Fitting a helical minibinder to a bacterial toxin

The surface we are covering belongs to a bacterial toxin. It runs from a short strand near the start of the chain across neighboring helices, where hydrophobic side chains lie among acidic ones. Our binder has 65 residues and brings two helices to this surface.

Target sequence: MADYKFTEKAERDLEDIIDYTFQQWGATQTHTYLDGLEARGQLLADNPDLGTKRENLSEELLSFPYESHILYYMRQPHGITIVRVLHQSMDPVKHL

Starting binder: MSISLVQILIRFRDMLEENYAIIPDDSPEGKEVEKILDKIDKKLDKLFKLFGGSSTKKKKKKKKR

Here is the predicted structure of the unmutated complex.
């Protein structure tokens, strides 16, 4: 069974996302976002090659869209590690 | 599935409790929030049990109100 993890930076990205989502759209939308995120994390853990290679950023980095965000992750022996969750409009080159 | 989701789920639960404390329980919005709170509690139970290394599934006890 493959698994997925979030780094501390990705956790902080998610904290900001759920704060904004709750403020803008309320409880049901925030719940739906988190449920879908769990499903997407598992999908990528089971199928890491679904992502787009981001060789211009890092040789090992992969990305996959989710809602208005992009999940940036790396393959692990038993799944994946999600390192950032950034809005699709953000420049990923550095900490944006 | 990931222990890192614990903090996110706790944060979301806190936001619900703070923002819906005075909403009537019998309103459509109150009923929806109560369902979400129950689901969060169930997910937190699963995450803690999974990282406890148990091979046996344990049923969550019903929440009393």
């Amino acid at each position: 069974m493959a698994d997925y993890k979030f780094t501390e930076k990705a956790e902080r990205d998610l904290e900001d996302i759920i704060d904004y989502t709750f403020q803008q759209w309320g409880a049901t939308q925030t719940h739906t976002y988190l449920d879908g995120l769990e499903a997407r994390g598992q999908l990528l853990a089971d199928n890491p090659d679904l992502g787009t290679k981001r060789e211009n950023l890092s040789e090992e980095l992969l990305s996959f869209p989710y809602e208005s965000h992009i999940l940036y992750y790396m393959r692990q022996p038993h799944g994946i590690t999600i390192v950032r969750v950034l809005h699709q409009s953000m420049d990923p080159v550095k900490h944006l | 599935m990931s222990i890192s989701l614990v903090q996110i789920l706790i944060r979301f639960r806190d936001m619900l409790e703070e923002n819906y404390a005075i909403i009537p329980d019998d309103s459509p919005e109150g009923k929806e929030v109560e369902k979400i709170l129950d689901k969060i509690d169930k997910k937190l139970d699963k995450l803690f049990k999974l990282f406890g290394g148990s091979s046996t599934k344990k049923k969550k006890k019903k929440k009393k109100r």

All structures here are computed, and the effect of each sequence change is inferred from prediction rather than measured. Every round mutates the baseline, the best binder so far, and is compared with it.

Here we examine Met1 to Ser, Ser2 to Lys, Ser4 to Tyr and Ile36 to Gln. Predicted binding is greatly diminished. In the baseline, binder Ser4 hydrogen-bonds to the backbone of target Phe6, and binder Ile36 rests against target Ala27 and His31. Bulk at the former or polarity at the latter could hurt, but the variant has no reliable placement to show us.

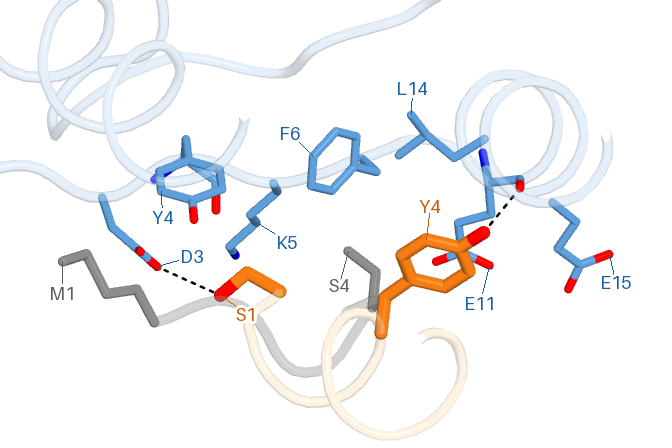
Ser4 to Tyr and Met1 to Ser near target Tyr4, Phe6 and Glu11, with old side chains gray, new ones orange and target residues blue. These views use one predicted model apiece and draw its polar contacts as dashes; the discussion ignores those that don't recur across predictions.

If Met15 to Glu, Asn19 to Leu, Tyr20 to Asn and Lys43 to Met go ahead, the baseline is expected to remain much the better binder. No convincing complex emerges. The first three positions all lean on target Phe22, where a glutamate seems a poor partner, and methionine cannot replace Lys43's salt bridges to target Asp35 and Glu38.

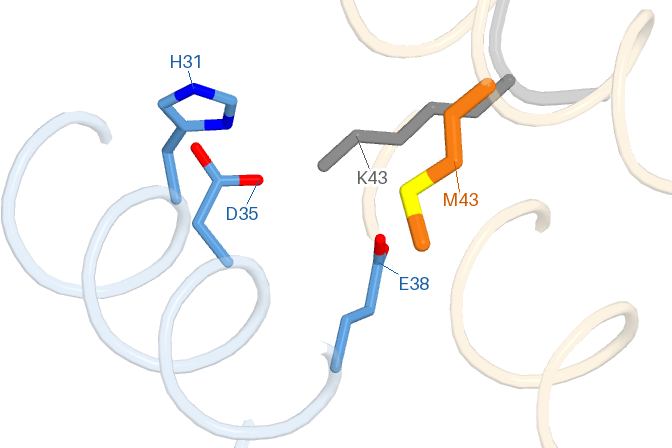
Lys43 to Met, laid onto the earlier pose, with target His31, Asp35 and Glu38.

It is Met1 to Ser, Ile36 to Val and Lys42 to Ala that we consider next: predicted binding worsens. Valine keeps isoleucine's contacts with target Ala27 and His31, and position 42 makes no lasting contact either way. Binder Glu32 gains a hydrogen bond to target Thr28's backbone, but binder Leu5 leaves target Phe6 and binder Phe12 leaves target Phe22. That lost packing may be the cost.

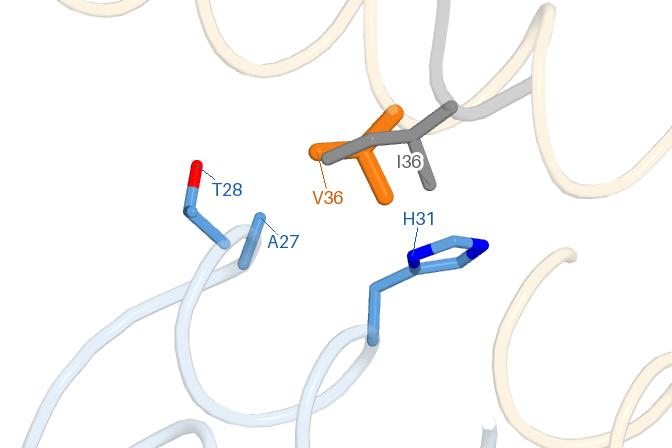
Ile36 to Val beside target Ala27, Thr28 and His31.

Ser4 to Arg, Phe12 to Asn and Met15 to Leu make the binder, by prediction, bind far worse. Its position becomes uncertain. Binder Phe12 had nestled among target Phe22, Ala27, Thr30, His31 and Leu34, and a small polar asparagine would hardly fill that space. It is a likely culprit, though it is not tested alone.

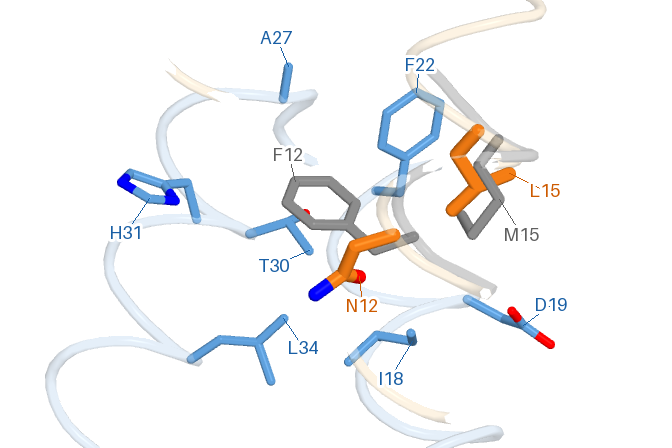
Phe12 to Asn and Met15 to Leu, laid onto the earlier pose, with target Ile18, Phe22 and Leu34.

In silico, the variant with Met1 to Gln, Leu9 to Tyr and Leu16 to Tyr falls far below the baseline in affinity. It finds no dependable fit. Of the original residues, only binder Leu16 makes firm contact, with target Phe22 and Ala27, and an aromatic ring may crowd that spot.

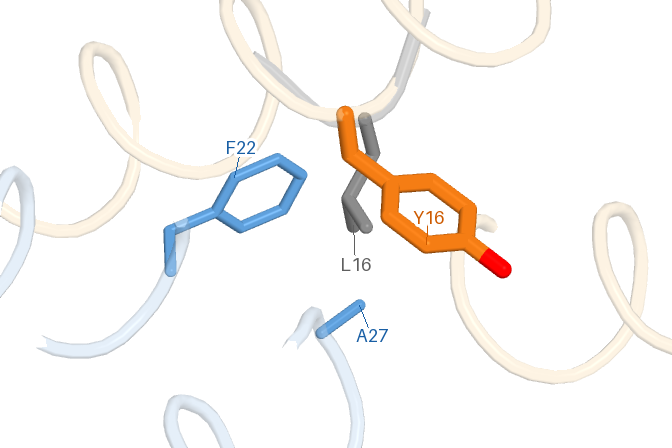
Leu16 to Tyr near target Phe22 and Ala27.

Ser2 to Thr, Leu16 to Ile and Val33 to Met are together roughly neutral for predicted binding. Threonine still lies against target Tyr4, isoleucine still meets target Phe22 and Ala27, and methionine firms up a faint contact with that alanine. These modest changes appear tolerated, but we keep the starting design.

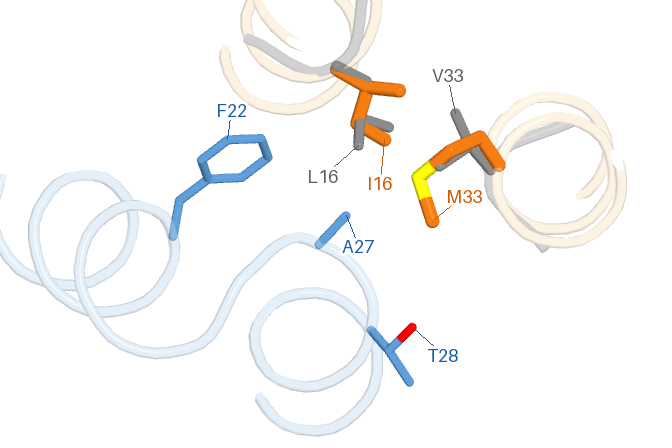
Leu16 to Ile and Val33 to Met beside target Phe22, Ala27 and Thr28.

Here we examine Ser4 to Glu and Ile36 to Val. Predicted binding is enhanced, and both mutations enter the baseline. Glutamate gives up serine's hydrogen bond but reaches across target Lys5, Phe6 and Glu11. The positive lysine may offset the nearby like charge of Glu11. Valine keeps the old contacts, binder Phe12 trades target Phe22 for Ile18, and binder Glu32 bonds to target Thr28's backbone. Since Val36 also appeared in a losing variant, Glu4 is the likelier contributor.

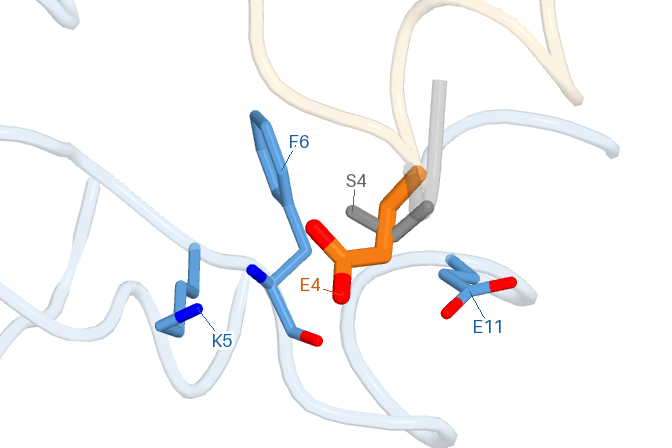
Ser4 to Glu beside target Lys5, Phe6 and Glu11.

If we make Glu4 to Leu, Arg11 to Asp, Lys39 to Arg and Ile40 to Asn, the baseline stays far ahead in predicted binding. The variant has no trustworthy pose. Binder Arg11 had formed a salt bridge with target Asp19 and lain against target Glu15, so aspartate would probably be repelled. Binder Lys39 and Ile40, both against target His31, change too.

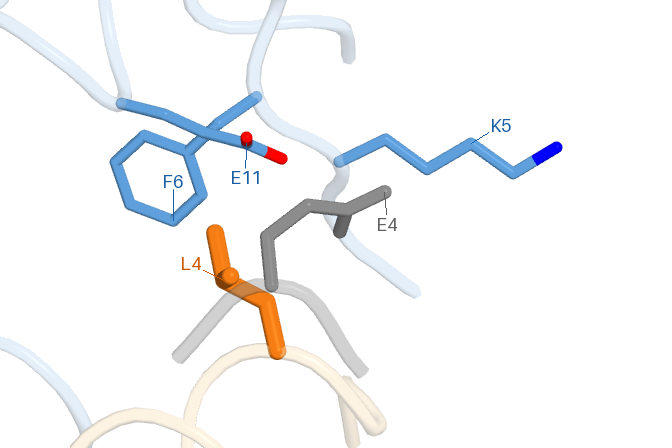
Glu4 to Leu near target Lys5, Phe6 and Glu11.

It is Arg11 to His, Met15 to Gln, Glu32 to Gln and Val36 to Ala that we follow now: computed binding worsens sharply. No placement is convincing. Histidine likely forfeits the salt bridge to target Asp19, glutamine at 15 offers target Phe22 a more polar partner, and the changes at 32 and 36 may loosen the hold around target Ala27 and Thr28.

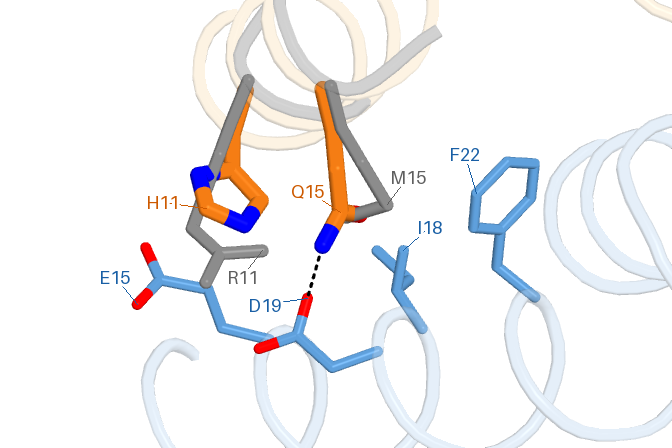
Met15 to Gln and Arg11 to His near target Glu15, Ile18, Asp19 and Phe22.

Leu5 to Asp and Arg11 to His give a binder expected to bind far worse. Again the complex is ill-defined. Binder Leu5 had rested on target Tyr4 and Glu38, and aspartate would swap that hydrophobic contact for a negative charge beside another. Histidine at 11 may share the blame.

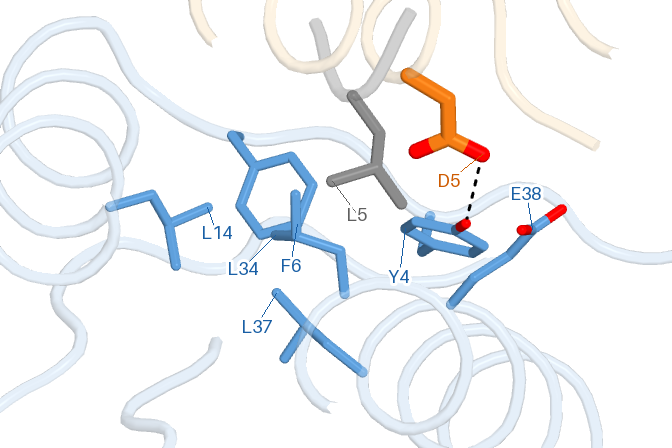
Leu5 to Asp near target Tyr4, Leu34 and Glu38.

In silico, affinity with Leu16 to Phe and Asn19 to Lys drops far below the baseline's. Both original residues touch target Phe22, and the variant cannot be placed with confidence. Position 16 has now accompanied a large loss with both tyrosine and phenylalanine while tolerating isoleucine, which suggests limited room, although the lysine could also be responsible.

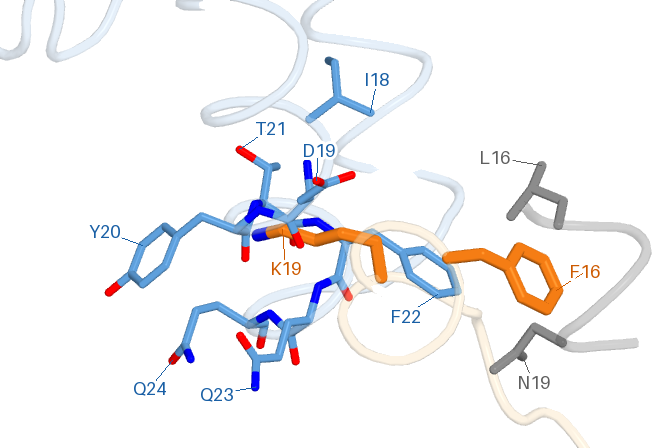
Asn19 to Lys and Leu16 to Phe, laid onto the earlier pose, with target Ile18, Phe22 and Gln23.

Ile8 to Leu, Arg11 to Trp and Glu32 to Arg are highly unfavorable for predicted binding. Leucine keeps target Leu14, and tryptophan covers target Glu15 and Ile18, but the salt bridge to target Asp19 disappears. Arginine merely grazes target Thr28, where glutamate had hydrogen-bonded to both backbone and side chain. Losing these polar anchors plausibly outweighs the new packing.

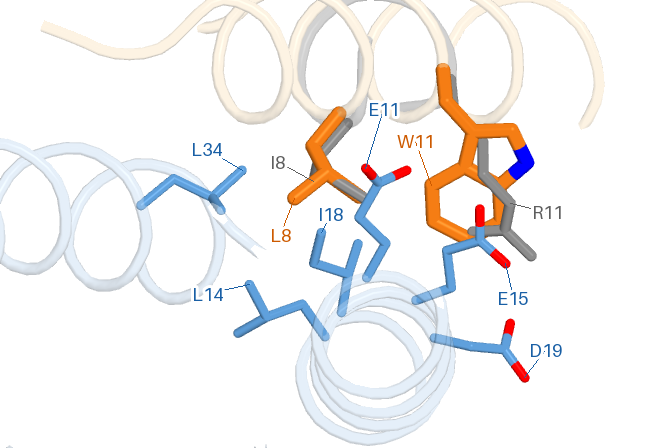
Ile8 to Leu and Arg11 to Trp beside target Leu14, Glu15, Ile18 and Asp19.

Here we examine Leu5 to Phe, Arg11 to Tyr, Met15 to Leu and Lys39 to Leu. Modelled binding is enhanced, and all four join the baseline. Phenylalanine leaves target Tyr4 for Leu34 while keeping Glu38. Tyrosine lies over target Glu15 and Ile18 and hydrogen-bonds to Asp19, combining ring packing with a polar link that tryptophan lacked. The leucines keep contact with target Phe22 and His31, respectively, and binder Met1 gains backbone hydrogen bonds to target Ala2, Tyr4 and Gln42. The credit belongs to the set.

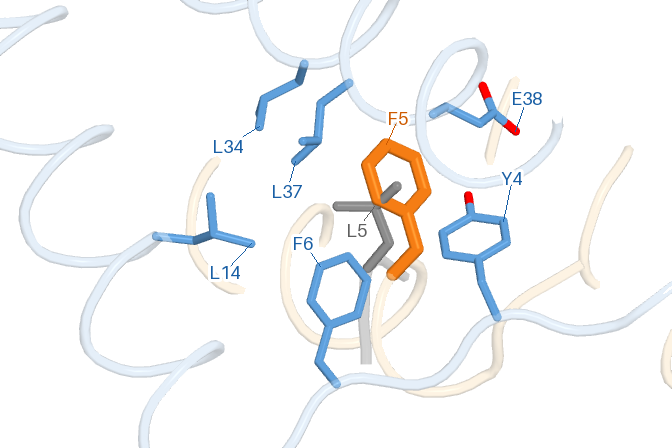
Leu5 to Phe near target Tyr4, Leu34 and Glu38.

If Met1 to Lys, Asp25 to Pro and Lys61 to Arg go ahead, the baseline is predicted to be outperformed. We carry all three forward. Lysine keeps methionine's backbone hydrogen bonds and adds a salt bridge to target Asp3, the most visible explanation. The other two sit in binder loops with no persistent target contact, though indirect effects remain possible.

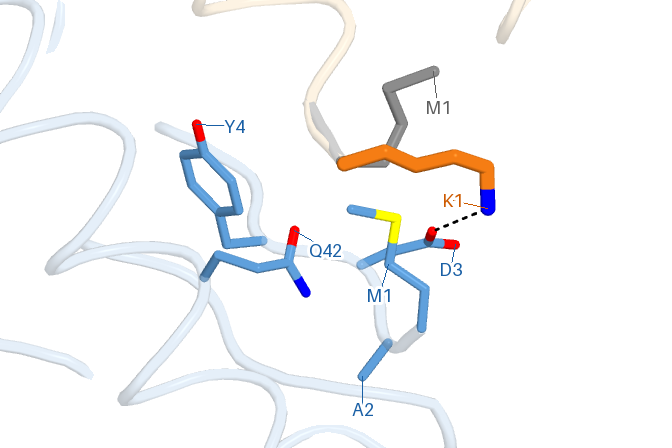
Met1 to Lys beside target Ala2, Asp3, Tyr4 and Gln42.

It is Gln7 to Leu, Phe12 to Leu and Leu15 to Phe whose consequences we see next: predicted binding worsens greatly. No reliable pose remains. Binder Gln7 only brushed target Glu11, so suspicion falls on the others. Leucine may underfill the site between target Ile18 and Leu34, while a ring at 15 may crowd target Phe22.

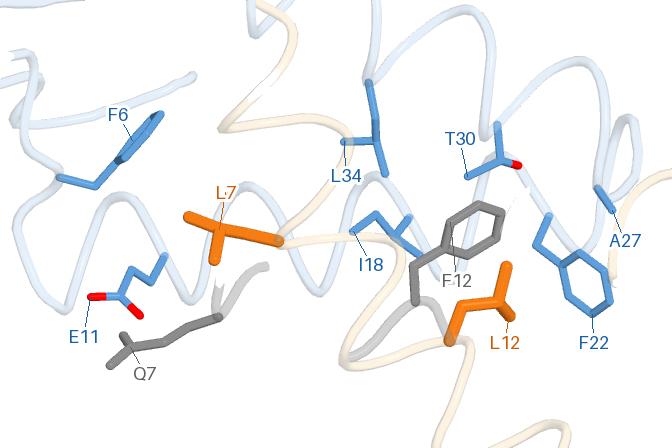
Phe12 to Leu and Gln7 to Leu, laid onto the earlier pose, with target Glu11, Ile18 and Leu34.

Phe12 to Tyr, Asn19 to Phe, Val36 to Phe and Leu47 to Ile make the modelled binder bind worse. The pose shifts. Tyr12 hydrogen-bonds to target Asp19, while Phe36 takes over much of Phe12's former site, including target Ala27, Thr30 and Leu34. Position 19 loses target Phe22, and binder Lys1 loses its links to target Ala2, Asp3 and Tyr4. The new contacts apparently fail to compensate.

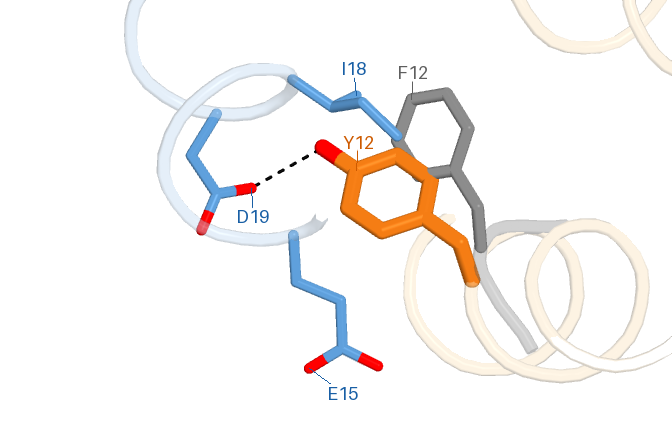
Phe12 to Tyr near target Glu15, Ile18 and Asp19, with the old binder laid onto the new pose.

In silico, the variant with Ile8 to His, Val36 to Met and Lys43 to Ile declines steeply in affinity. It docks differently. Histidine loses isoleucine's contacts with target Phe6 and Leu14, and methionine keeps target Ala27 but not His31. Position 43 gives up its salt bridge to target Glu38 and lands among target Phe22, Ala27, Thr30 and His31. Removing both a hydrophobic anchor and a charge pair may have unseated the binder.

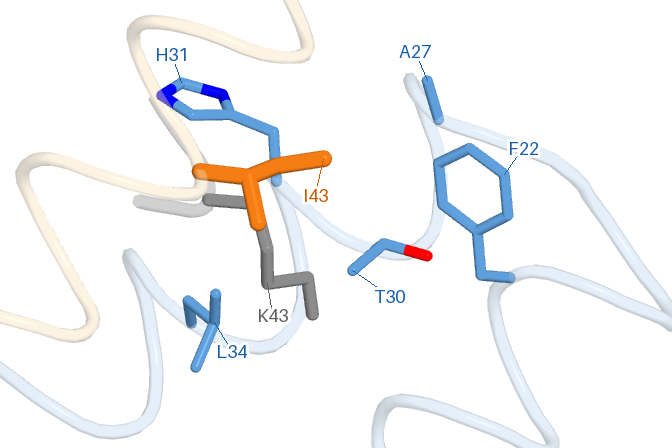
Lys43 to Ile near target Phe22, Ala27, Thr30 and His31, with the old binder laid onto the new pose.

Our best design is therefore the baseline that emerged from Met1 to Lys, Asp25 to Pro and Lys61 to Arg. It also carries Glu4, Phe5, Tyr11, Leu15, Val36 and Leu39. It has a confidently modelled interface and is predicted to bind far better than the start.

Final binder: KSIEFVQILIYFRDLLEENYAIIPPDSPEGKEVEKVLDLIDKKLDKLFKLFGGSSTKKKKRKKKR

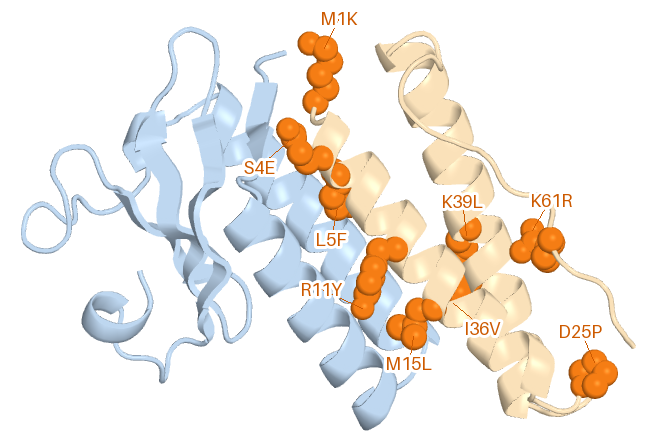
The whole final complex, with the target pale blue, the binder pale orange and side chains that differ from the start as orange spheres.

So what does this target want? With the caution that mutations always came in groups, the predictions favor a hydrophobic center: binder Phe12 among target Ile18, Ala27, Thr30, His31 and Leu34, binder Phe5 on target Leu34, and binder Ile8 on target Phe6 and Leu14. They favor medium-sized aliphatic side chains at binder 15 and 16 against target Phe22, with Asn19 alongside, and binder Val36 and Leu39 against target His31.

Around that center, they favor matched polar partners. Binder Lys1 pairs with target Asp3 while its backbone bonds to the target's opening residues. In the final model, binder Glu4 forms a salt bridge with target Lys5, binder Tyr11 bonds to target Asp19, binder Glu32 holds target Thr28, and binder Lys43 pairs with target Glu38. The predictions discourage acids at binder 5 and 11, polar residues at 8 and 15, aromatic rings at 15, 16 and 36, and any of the tested replacements for Phe12.